A phenylalanine sits in a loop of the target, an archaeal 5-formyltetrahydrofolate cyclo-ligase, with a lysine on one side and a glycine on the other. Our starting nanobody meets that ring with all three of its binding loops, the CDRs.

The target sequence: MKPKLRKKILELRRKFNKKDLSLKNKKISENIEGFDIFARSKTILFYVSFENEVRTHNLIKDSLKKKKTVIVPFLENKEICLSELKDFDELEHNKFGILEPKRECLKDFEIGNIDLIIVPGVVFDMKGHRIGFGMGCYDKLLMQSDATKIGLCYEFQILDKIPEEAHDVPVDFIVTEKRILKTGLGQD

The starting nanobody: QVQLQESGGGLVQPGGSLRLSCAASGSISRFNVMGWYRQTPGNQRELVATIFPLGEIEYADSLKGRFTISRENAENTVYLQMNSLKPEDTAIYYCKYIRVRHLGLGDEYWGQGTQVTVSS

Predicted complex (target, then binder):
């Protein structure tokens, strides 16, 4: 079920042209930068956007300019590790084409010191559950943190309800080009 | 869905050459890992060569220098040039395609295989 939903939404996302996505990303950036929880956060873990994910590069650059502590992930031995990023130029493309900190710039960072996590996903629902890329890497990371969790996605990536599992960690908010959604309202 | 079309196999004498081709179609991404594996009778599939999205190449140590993987300018076709072929190179050669995803590798796809036979 989750693999079918993931494929369906990824196919839909691929159909939007770059101009449409650029407009959506501009509105998302405006929405999240104006969100008081984001604005007041001091130490933020960002995913570094890849392909047609909601773009985070300018959010990262702006957060660095505002003297926030910026944390980014990298993979080591198939596990997510965290590094503080002092300058966007510390990122380089690895052999897969994914931006990660240059090896000489790695600055290990403890998950417990993060105020806010910007969470990627392919599908989100109204309760903050999400479908990612199927490896469970973010769920392990999120379980270790009390930080506020904000999902970034395009509005079409939100469904009413998705299947949930015992290890899933929901996000607290979802920010799209249309709105900021506080999840968990009307929790049954 | 990704479909892989392999070609270029066949029968060749020792010392000869073959060029294998693998064309990917369907829901392809320019961010992919493509490569060649082979399976000899009674053995598991083994890596021959892999090419990464930004052009890094890995070869099996024993095949380095005799085999060359390359990619056409369109990122959906890879080739394996096999030179100085030996009877030990007789195998079914499989194309593999792996989609790159955020913080990991995604779905894997395999071709049907193409037979390479080096006569003794």
């Amino acid at each position: 079920m989750k693999p079918k939903l993931r494929k369906k939404i990824l196919e839909l996302r691929r159909k939007f042209n770059k101009k449409d996505l650029s407009l959506k990303n501009k509105k998302i950036s405006e929405n999240i930068e104006g969100f008081d929880i984001f604005a007041r956060s001091k130490t933020i873990l960002f995913y570094v956007s890849f392909e047609n994910e909601v773009r985070t590069h300018n959010l990262i650059k702006d957060s660095l300019k505002k003297k926030k502590t910026v944390i980014v992930p990298f993979l080591e031995n198939k596990e997510i590790c965290l590094s503080e990023l002092k300058d966007f130029d510390e990122l380089e493309h690895n052999k897969f084409g994914i931006l990660e900190p240059k090896r000489e710039c790695l600055k290990d960072f403890e998950i417990g010191n993060i105020d806010l996590i910007i969470v990627p996903g392919v599908v989100f629902d109204m309760k903050g559950h999400r479908i990612g890329f199927g490896m469970g890497c973010y769920d392990k990371l999120l379980m270790q943190s009390d930080a506020t969790k904000i999902g970034l996605c395009y509005e079409f990536q939100i469904l009413d309800k998705i299947p949930e599992e015992a290890h899933d960690v929901p996000v607290d908010f979802i920010v799209t080009e249309k709105r900021i959604l506080k999840t968990g309202l009307g929790q049954d | 869905q990704v479909q892989l079309q392999e070609s270029g196999g066949g029968l060749v004498q020792p010392g000869g050459s073959l060029r294998l081709s693998c064309a990917a179609s369907g829901s392809i991404s320019r961010f992919n890992v493509m490569g060649w594996y082979r399976q000899t009778p009674g053995n598991q599939r083994e890596l021959v060569a892999t090419i990464f999205p930004l052009g890094e190449i890995e070869y099996a140590d024993s095949l380095k220098g005799r085999f060359t993987i390359s990619r056409e300018n369109a990122e959906n076709t890879v080739y394996l040039q096999m030179n100085s072929l030996k009877p030990e190179d007789t195998a079914i050669y499989y194309c593999k395609y792996i989609r790159v995803r955020h913080l990991g590798l995604g779905d894997e796809y395999w071709g049907q295989g193409t037979q390479v036979t080096v006569s003794s």

Residues are numbered sequentially along each chain, with no antibody scheme. All structures and outcomes here are model predictions, untested by experiment.

The phenylalanine is the target's F96. Nearby are a greasy patch around its P73 and I80, another aromatic ring at F133, and a helix carrying the charged R6, K7, E11 and R14. Each round changes the binder and compares the result with the best design so far, the reference.

We begin with L54N+L103A. L54, in CDR2, rests against the target's H93 and G97, while L103, in CDR3, contacts its P73, I80 and Y138. If I had to sum up the prediction in a word, it'd be worse. N54 lies against the target's K95, and A103 only grazes its L75, I80 and I98. Alanine probably leaves the greasy patch underfilled, though either change could be responsible.

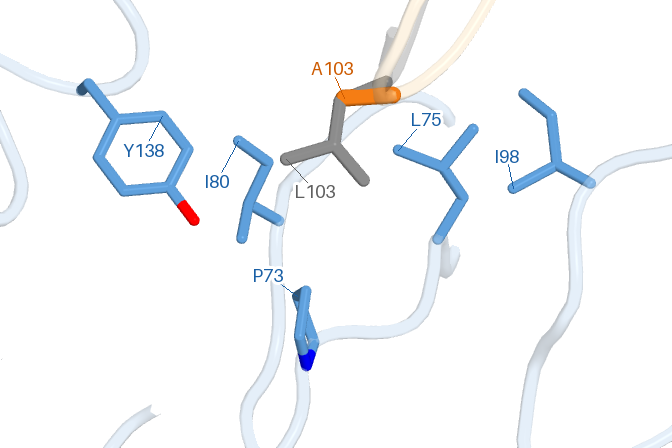
L103A beside the target's P73, I80 and Y138, with the old side chain in gray, the new one in orange and target residues in blue. Only one of the repeated predictions is pictured each time, with dashes for its possible hydrogen bonds; only those that persist from model to model count as bonds in the text.

Next is F52Y, at a CDR2 ring that lies against the target's K95 and F96. This variant is predicted to bind more strongly than the reference, and it takes over that role. Tyrosine keeps the same neighbors, so the contacts don't explain the gain. Its hydroxyl may simply suit a spot beside a charged lysine.

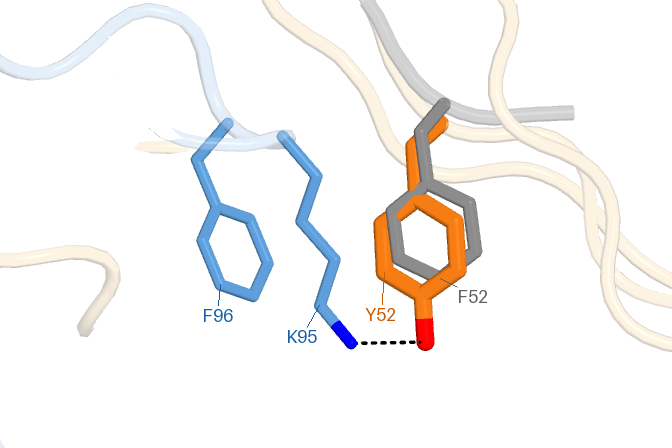
F52Y with the target's K95 and F96.

Y52R then swaps that tyrosine, still against the target's K95 and F96, for arginine. Given this change, the binder is expected to bind far worse. No reliable bound structure emerges. Giving up an aromatic ring and placing a positive charge near K95 are both plausible causes.

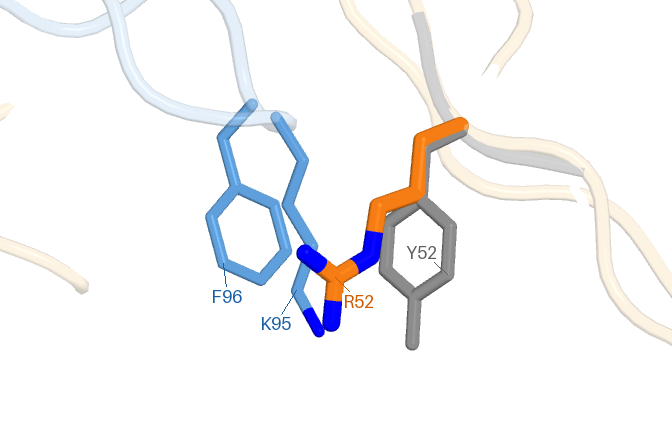
Y52R, laid onto the earlier design's pose, with the target's K95 and F96.

Then comes E56D+I98T+R101P. E56 in CDR2 touches the target's K95. In CDR3, the binder's I98 has no lasting contact, and R101 leans on the target's F133. Bottom line: much poorer predicted binding. The shorter D56 hardly reaches K95, T98 makes no firm contact, and P101 still meets F133. Proline may distort CDR3 by restricting its backbone, but this round can't separate the three changes.

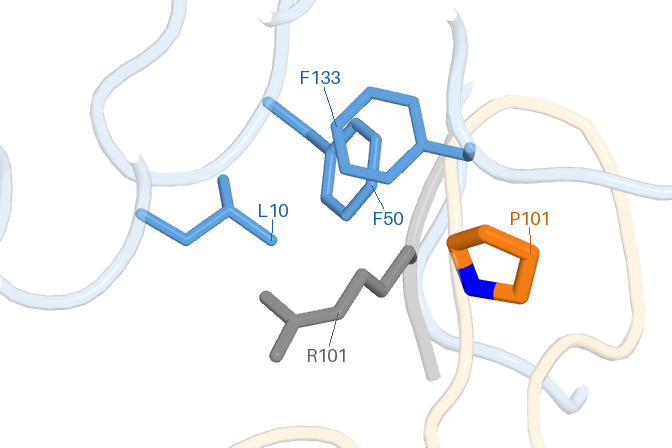
R101P with the target's L10, F50 and F133.

In M34W+I98G+H102W, the first two binder positions have no regular partner on the target. H102, in CDR3, nestles among the target's Y47, E53, P120 and F133 and hydrogen bonds to E53. My summary of the forecast is short: far worse. The model can't place this variant with confidence. Tryptophan may be too bulky for the histidine's niche, although W34 or the flexible G98 could also upset the nanobody's own structure.

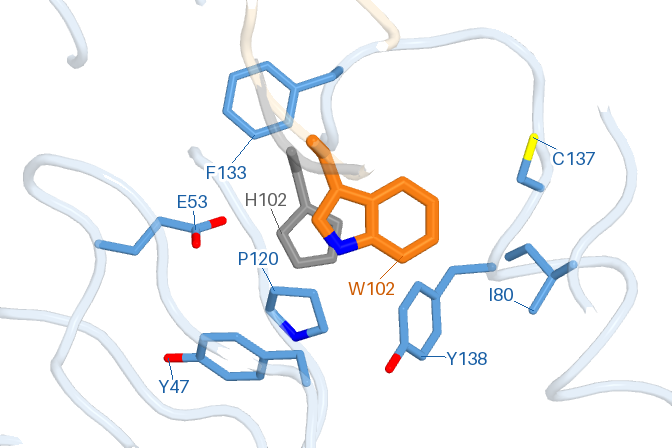
H102W among the target's Y47, E53, P120 and F133.

L103S stands alone, replacing the leucine that now sits against the target's P73, L75 and I80. The variant is predicted to show much weaker binding than the reference, and its position on the target becomes uncertain. Serine is small and polar, so it probably can't cover this hydrophobic patch as leucine does.

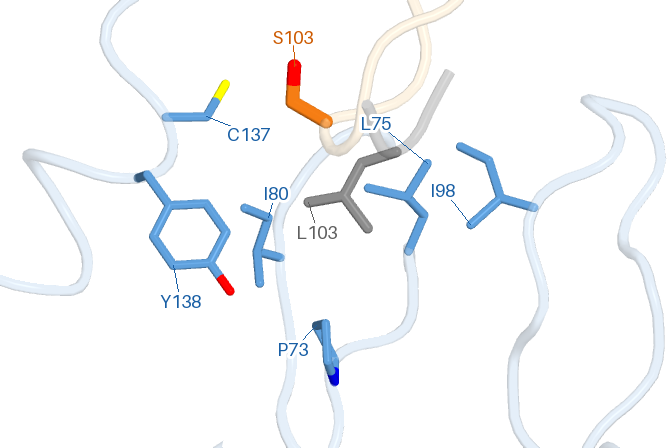
L103S with the target's P73, L75 and I80.

F31L takes us to CDR1, where F31 lies against the target's F50 and E51. With this change, the binder is expected to bind less well. L31 touches the target's F50 and G97 and makes a backbone hydrogen bond to E51. Elsewhere, the binder's H102 picks up F50, but V100 loses it and S29 loses its hydrogen bond to E51. The flat ring seems to support the surrounding contacts better than leucine does.

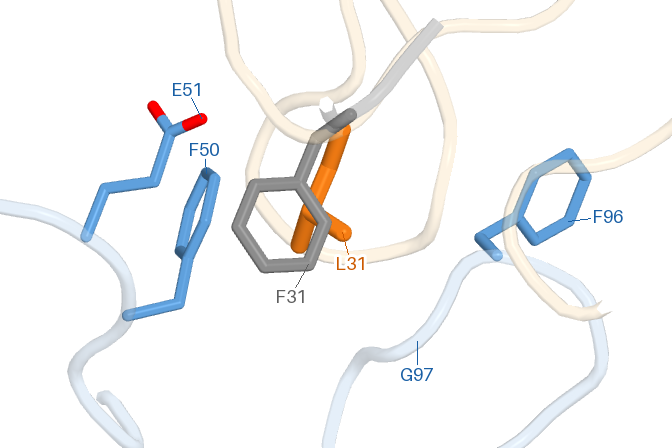
F31L with the target's F50, E51, F96 and G97.

V100L adds one carbon to a CDR3 valine that fits among the target's F50, F96 and I98. The bottom line is a large drop in predicted binding. L100 keeps only F96, while the binder's H102 gains contact with the target's Y138. Both side chains are hydrophobic, so shape is the likely issue: the longer leucine may not fit without shifting the loop.

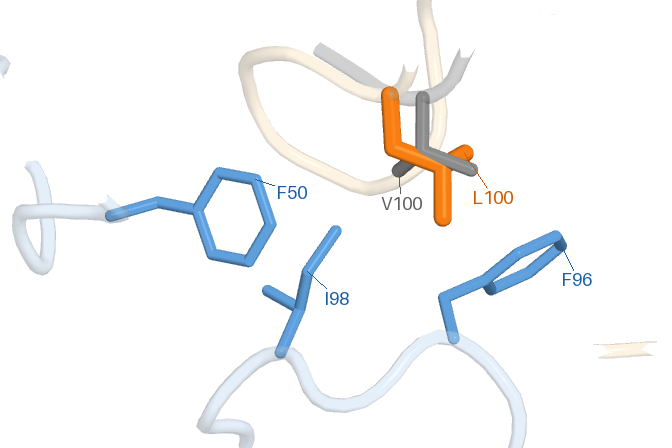
V100L with the target's F50, F96 and I98.

Now for L54M+R101I. L54 touches the target's G97, and R101 its F133. In a word, the prediction is better, and both changes enter the reference. M54 lies against the target's K95 and G97, with a backbone-to-backbone hydrogen bond to K95, and I101 touches L10 as well as F133. The binder's R99 and D107 gain contact with the target's R14 and K7 respectively, though S29 loses its hydrogen bond to E51. Flexible methionine may settle closer to the target loop, and isoleucine removes a positive charge near a basic helix. Either could explain the gain.

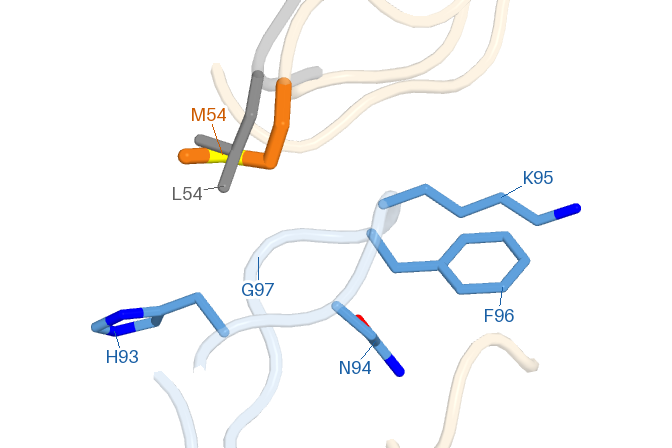
L54M with the target's H93, K95, F96 and G97.

S27Q lengthens a CDR1 serine that hydrogen bonds to the target's E11. This variant's computed binding is on par with the reference, which stays as it is. Q27 rests on E11 and hydrogen bonds to the target's R14 instead. Trading one polar partner for another seems to come out about even.

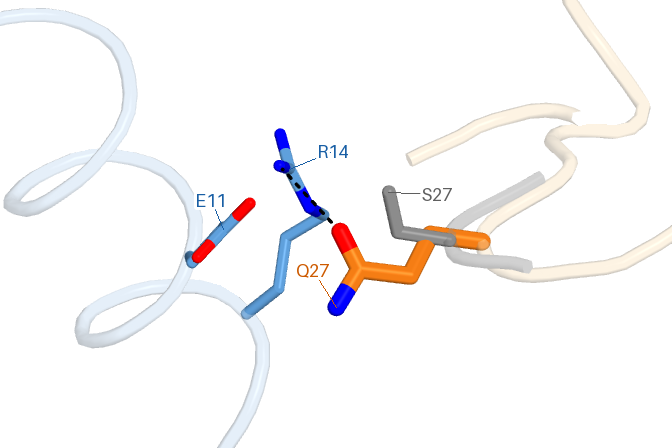
S27Q with the target's E11 and R14.

Y52W+L105I alters the ring against the target's K95 and F96, plus a CDR3 leucine touching its L75 and F133. Give the binder this pair and the model expects it to bind worse. W52 keeps both neighbors, whereas I105 keeps F133 but loses L75. Isoleucine branches closer to the backbone and may not span the gap, though the bigger ring at 52 could also be at fault.

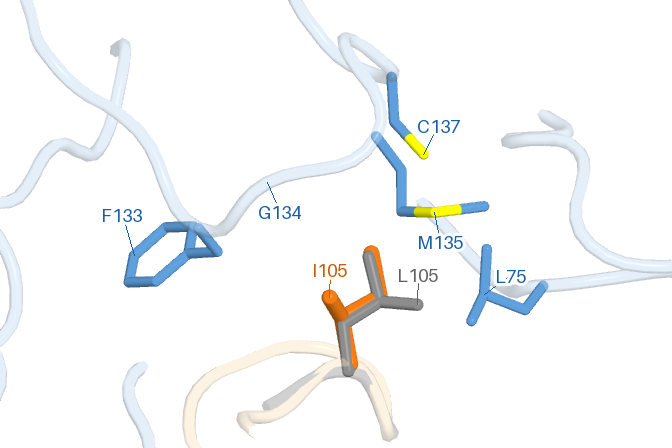
L105I with the target's L75, F133 and M135.

I28T changes a CDR1 residue with no consistent target contact. Bottom line: predicted binding is essentially unaffected, and the reference keeps its isoleucine. Threonine finds no partner either, which probably explains why the swap matters so little.

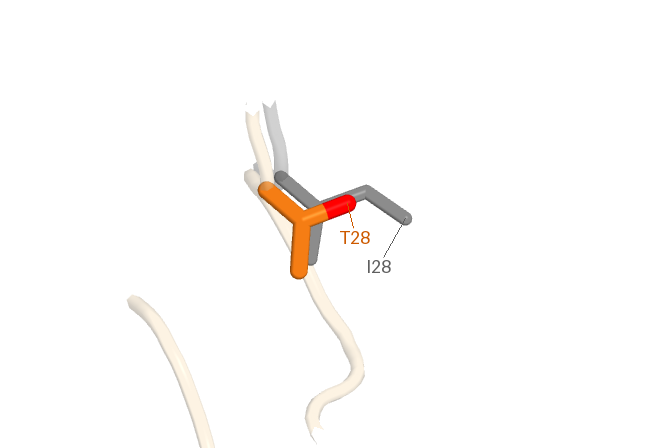
I28T, with no target residue close enough to draw.

S29R+Y109L changes two light contacts: S29 in CDR1 brushes the target's E51, and Y109 in CDR3 brushes its K7. I'd sum up the prediction as much worse. R29 ends up near the target's R14, positive against positive, and L109 has no stable contact. The binder's R99 moves away from R14, and I101 loses the target's L10. Charge repulsion is a reasonable suspect, but losing the tyrosine may contribute.

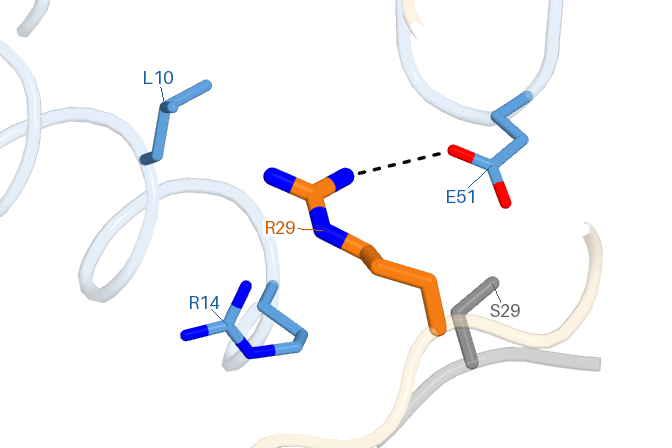
S29R with the target's L10, R14 and E51.

I98K puts a charge at the binder's position 98, where isoleucine has no sustained contact with the target. The variant is expected to bind about as well as the reference and isn't kept. Lysine doesn't engage the target either. This tolerance hints that the earlier losses involving position 98 came from the accompanying changes, though threonine and glycine are never tried alone.

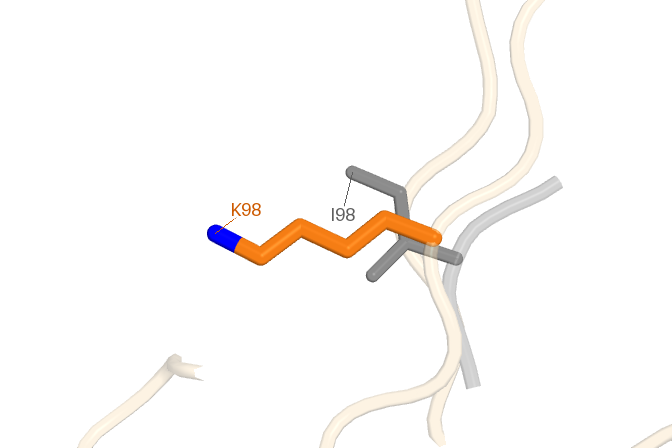
I98K, with no target residue near enough to be shown.

I101Q+L103V+D107A falls entirely within CDR3. I101 touches the target's L10 and F133, L103 its P73 and I80, and D107 lies against its K7 while forming a salt bridge with R6. With these changes, the binder is predicted to bind far worse. Q101 retains F133 and hydrogen bonds to its backbone, V103 keeps its neighbors, and A107 loses its hold. The binder's L105 gains the target's F96, while R99 stops resting on R14. The missing salt bridge and reduced hydrophobic bulk may each cost something.

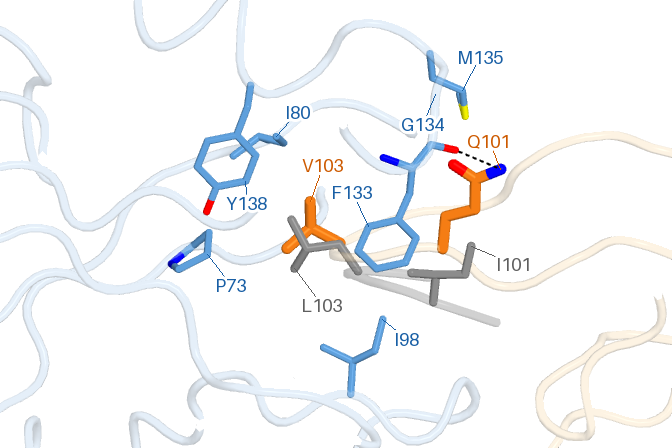
L103V and I101Q with the target's P73, I80 and F133.

S27Q+P53A+D107Y spans all three CDRs. S27 hydrogen bonds to the target's E11, P53 rests on its F96, and D107 has its salt bridge to R6 and contact with K7. The bottom line is improved predicted binding, and all three changes are kept. Q27 both touches and hydrogen bonds to E11. A53 stays on F96 and adds a backbone-to-backbone hydrogen bond with the target's K95, perhaps helped by the amide hydrogen that proline lacks. Y107 lies against the target's F133 and M135 and hydrogen bonds to the backbone of F133.

The binder's S29 also regains its hydrogen bond to E51, while E56, R99 and I101 lose their packing against the target's K95, R14 and L10 respectively. Since S27Q alone was neutral, the gain more likely comes from the other two changes, and the salt bridge appears replaceable.

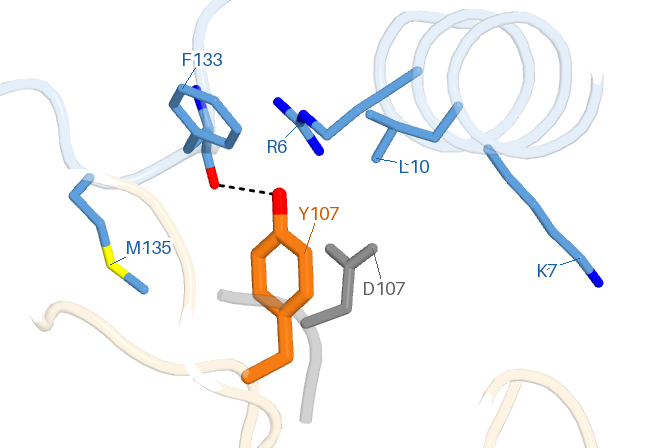
D107Y with the target's R6, K7, F133 and M135.

That makes S27Q+F52Y+P53A+L54M+R101I+D107Y the best design overall. It is predicted to bind far better than the start, with a confidently modelled interface.

Its sequence: QVQLQESGGGLVQPGGSLRLSCAASGQISRFNVMGWYRQTPGNQRELVATIYAMGEIEYADSLKGRFTISRENAENTVYLQMNSLKPEDTAIYYCKYIRVIHLGLGYEYWGQGTQVTVSS

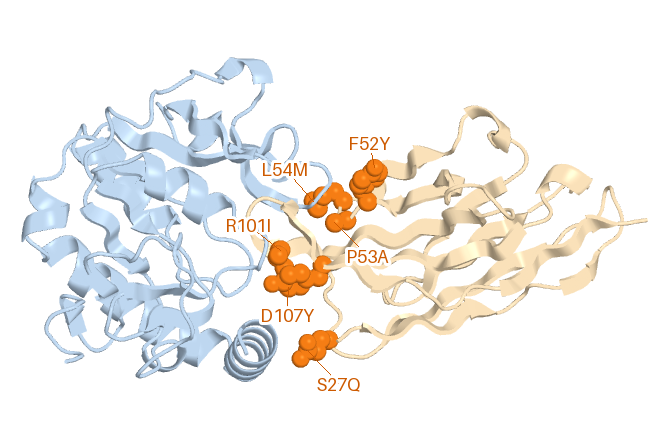
The final complex, with the target in pale blue, the binder in pale orange and side chains that differ from the start as orange spheres.

So what does this target want? The predictions favor well-fitted hydrophobic side chains at the center: a compact valine at binder position 100 among the target's F50, F96 and I98, leucine at 103 on the P73 and I80 patch, and phenylalanine at 31 against F50. Tyrosine does best at 52, beside the target's K95 and F96. The favored design also has A53 and M54 making backbone hydrogen bonds to K95, I101 and Y107 against the target's F133, L105 on its L75, and H102 bonded to its E53, though none of those positions is tested alone.

The predictions argue against arginine at 52, leucine at 31 or 100, and serine at 103. Less certainly, they discourage other small residues at 103, proline at 101, tryptophan at 102, and extra positive charge near the target's R14. Binder positions 27, 28 and 98 accept the single swaps tried, so they look like the places with room to vary.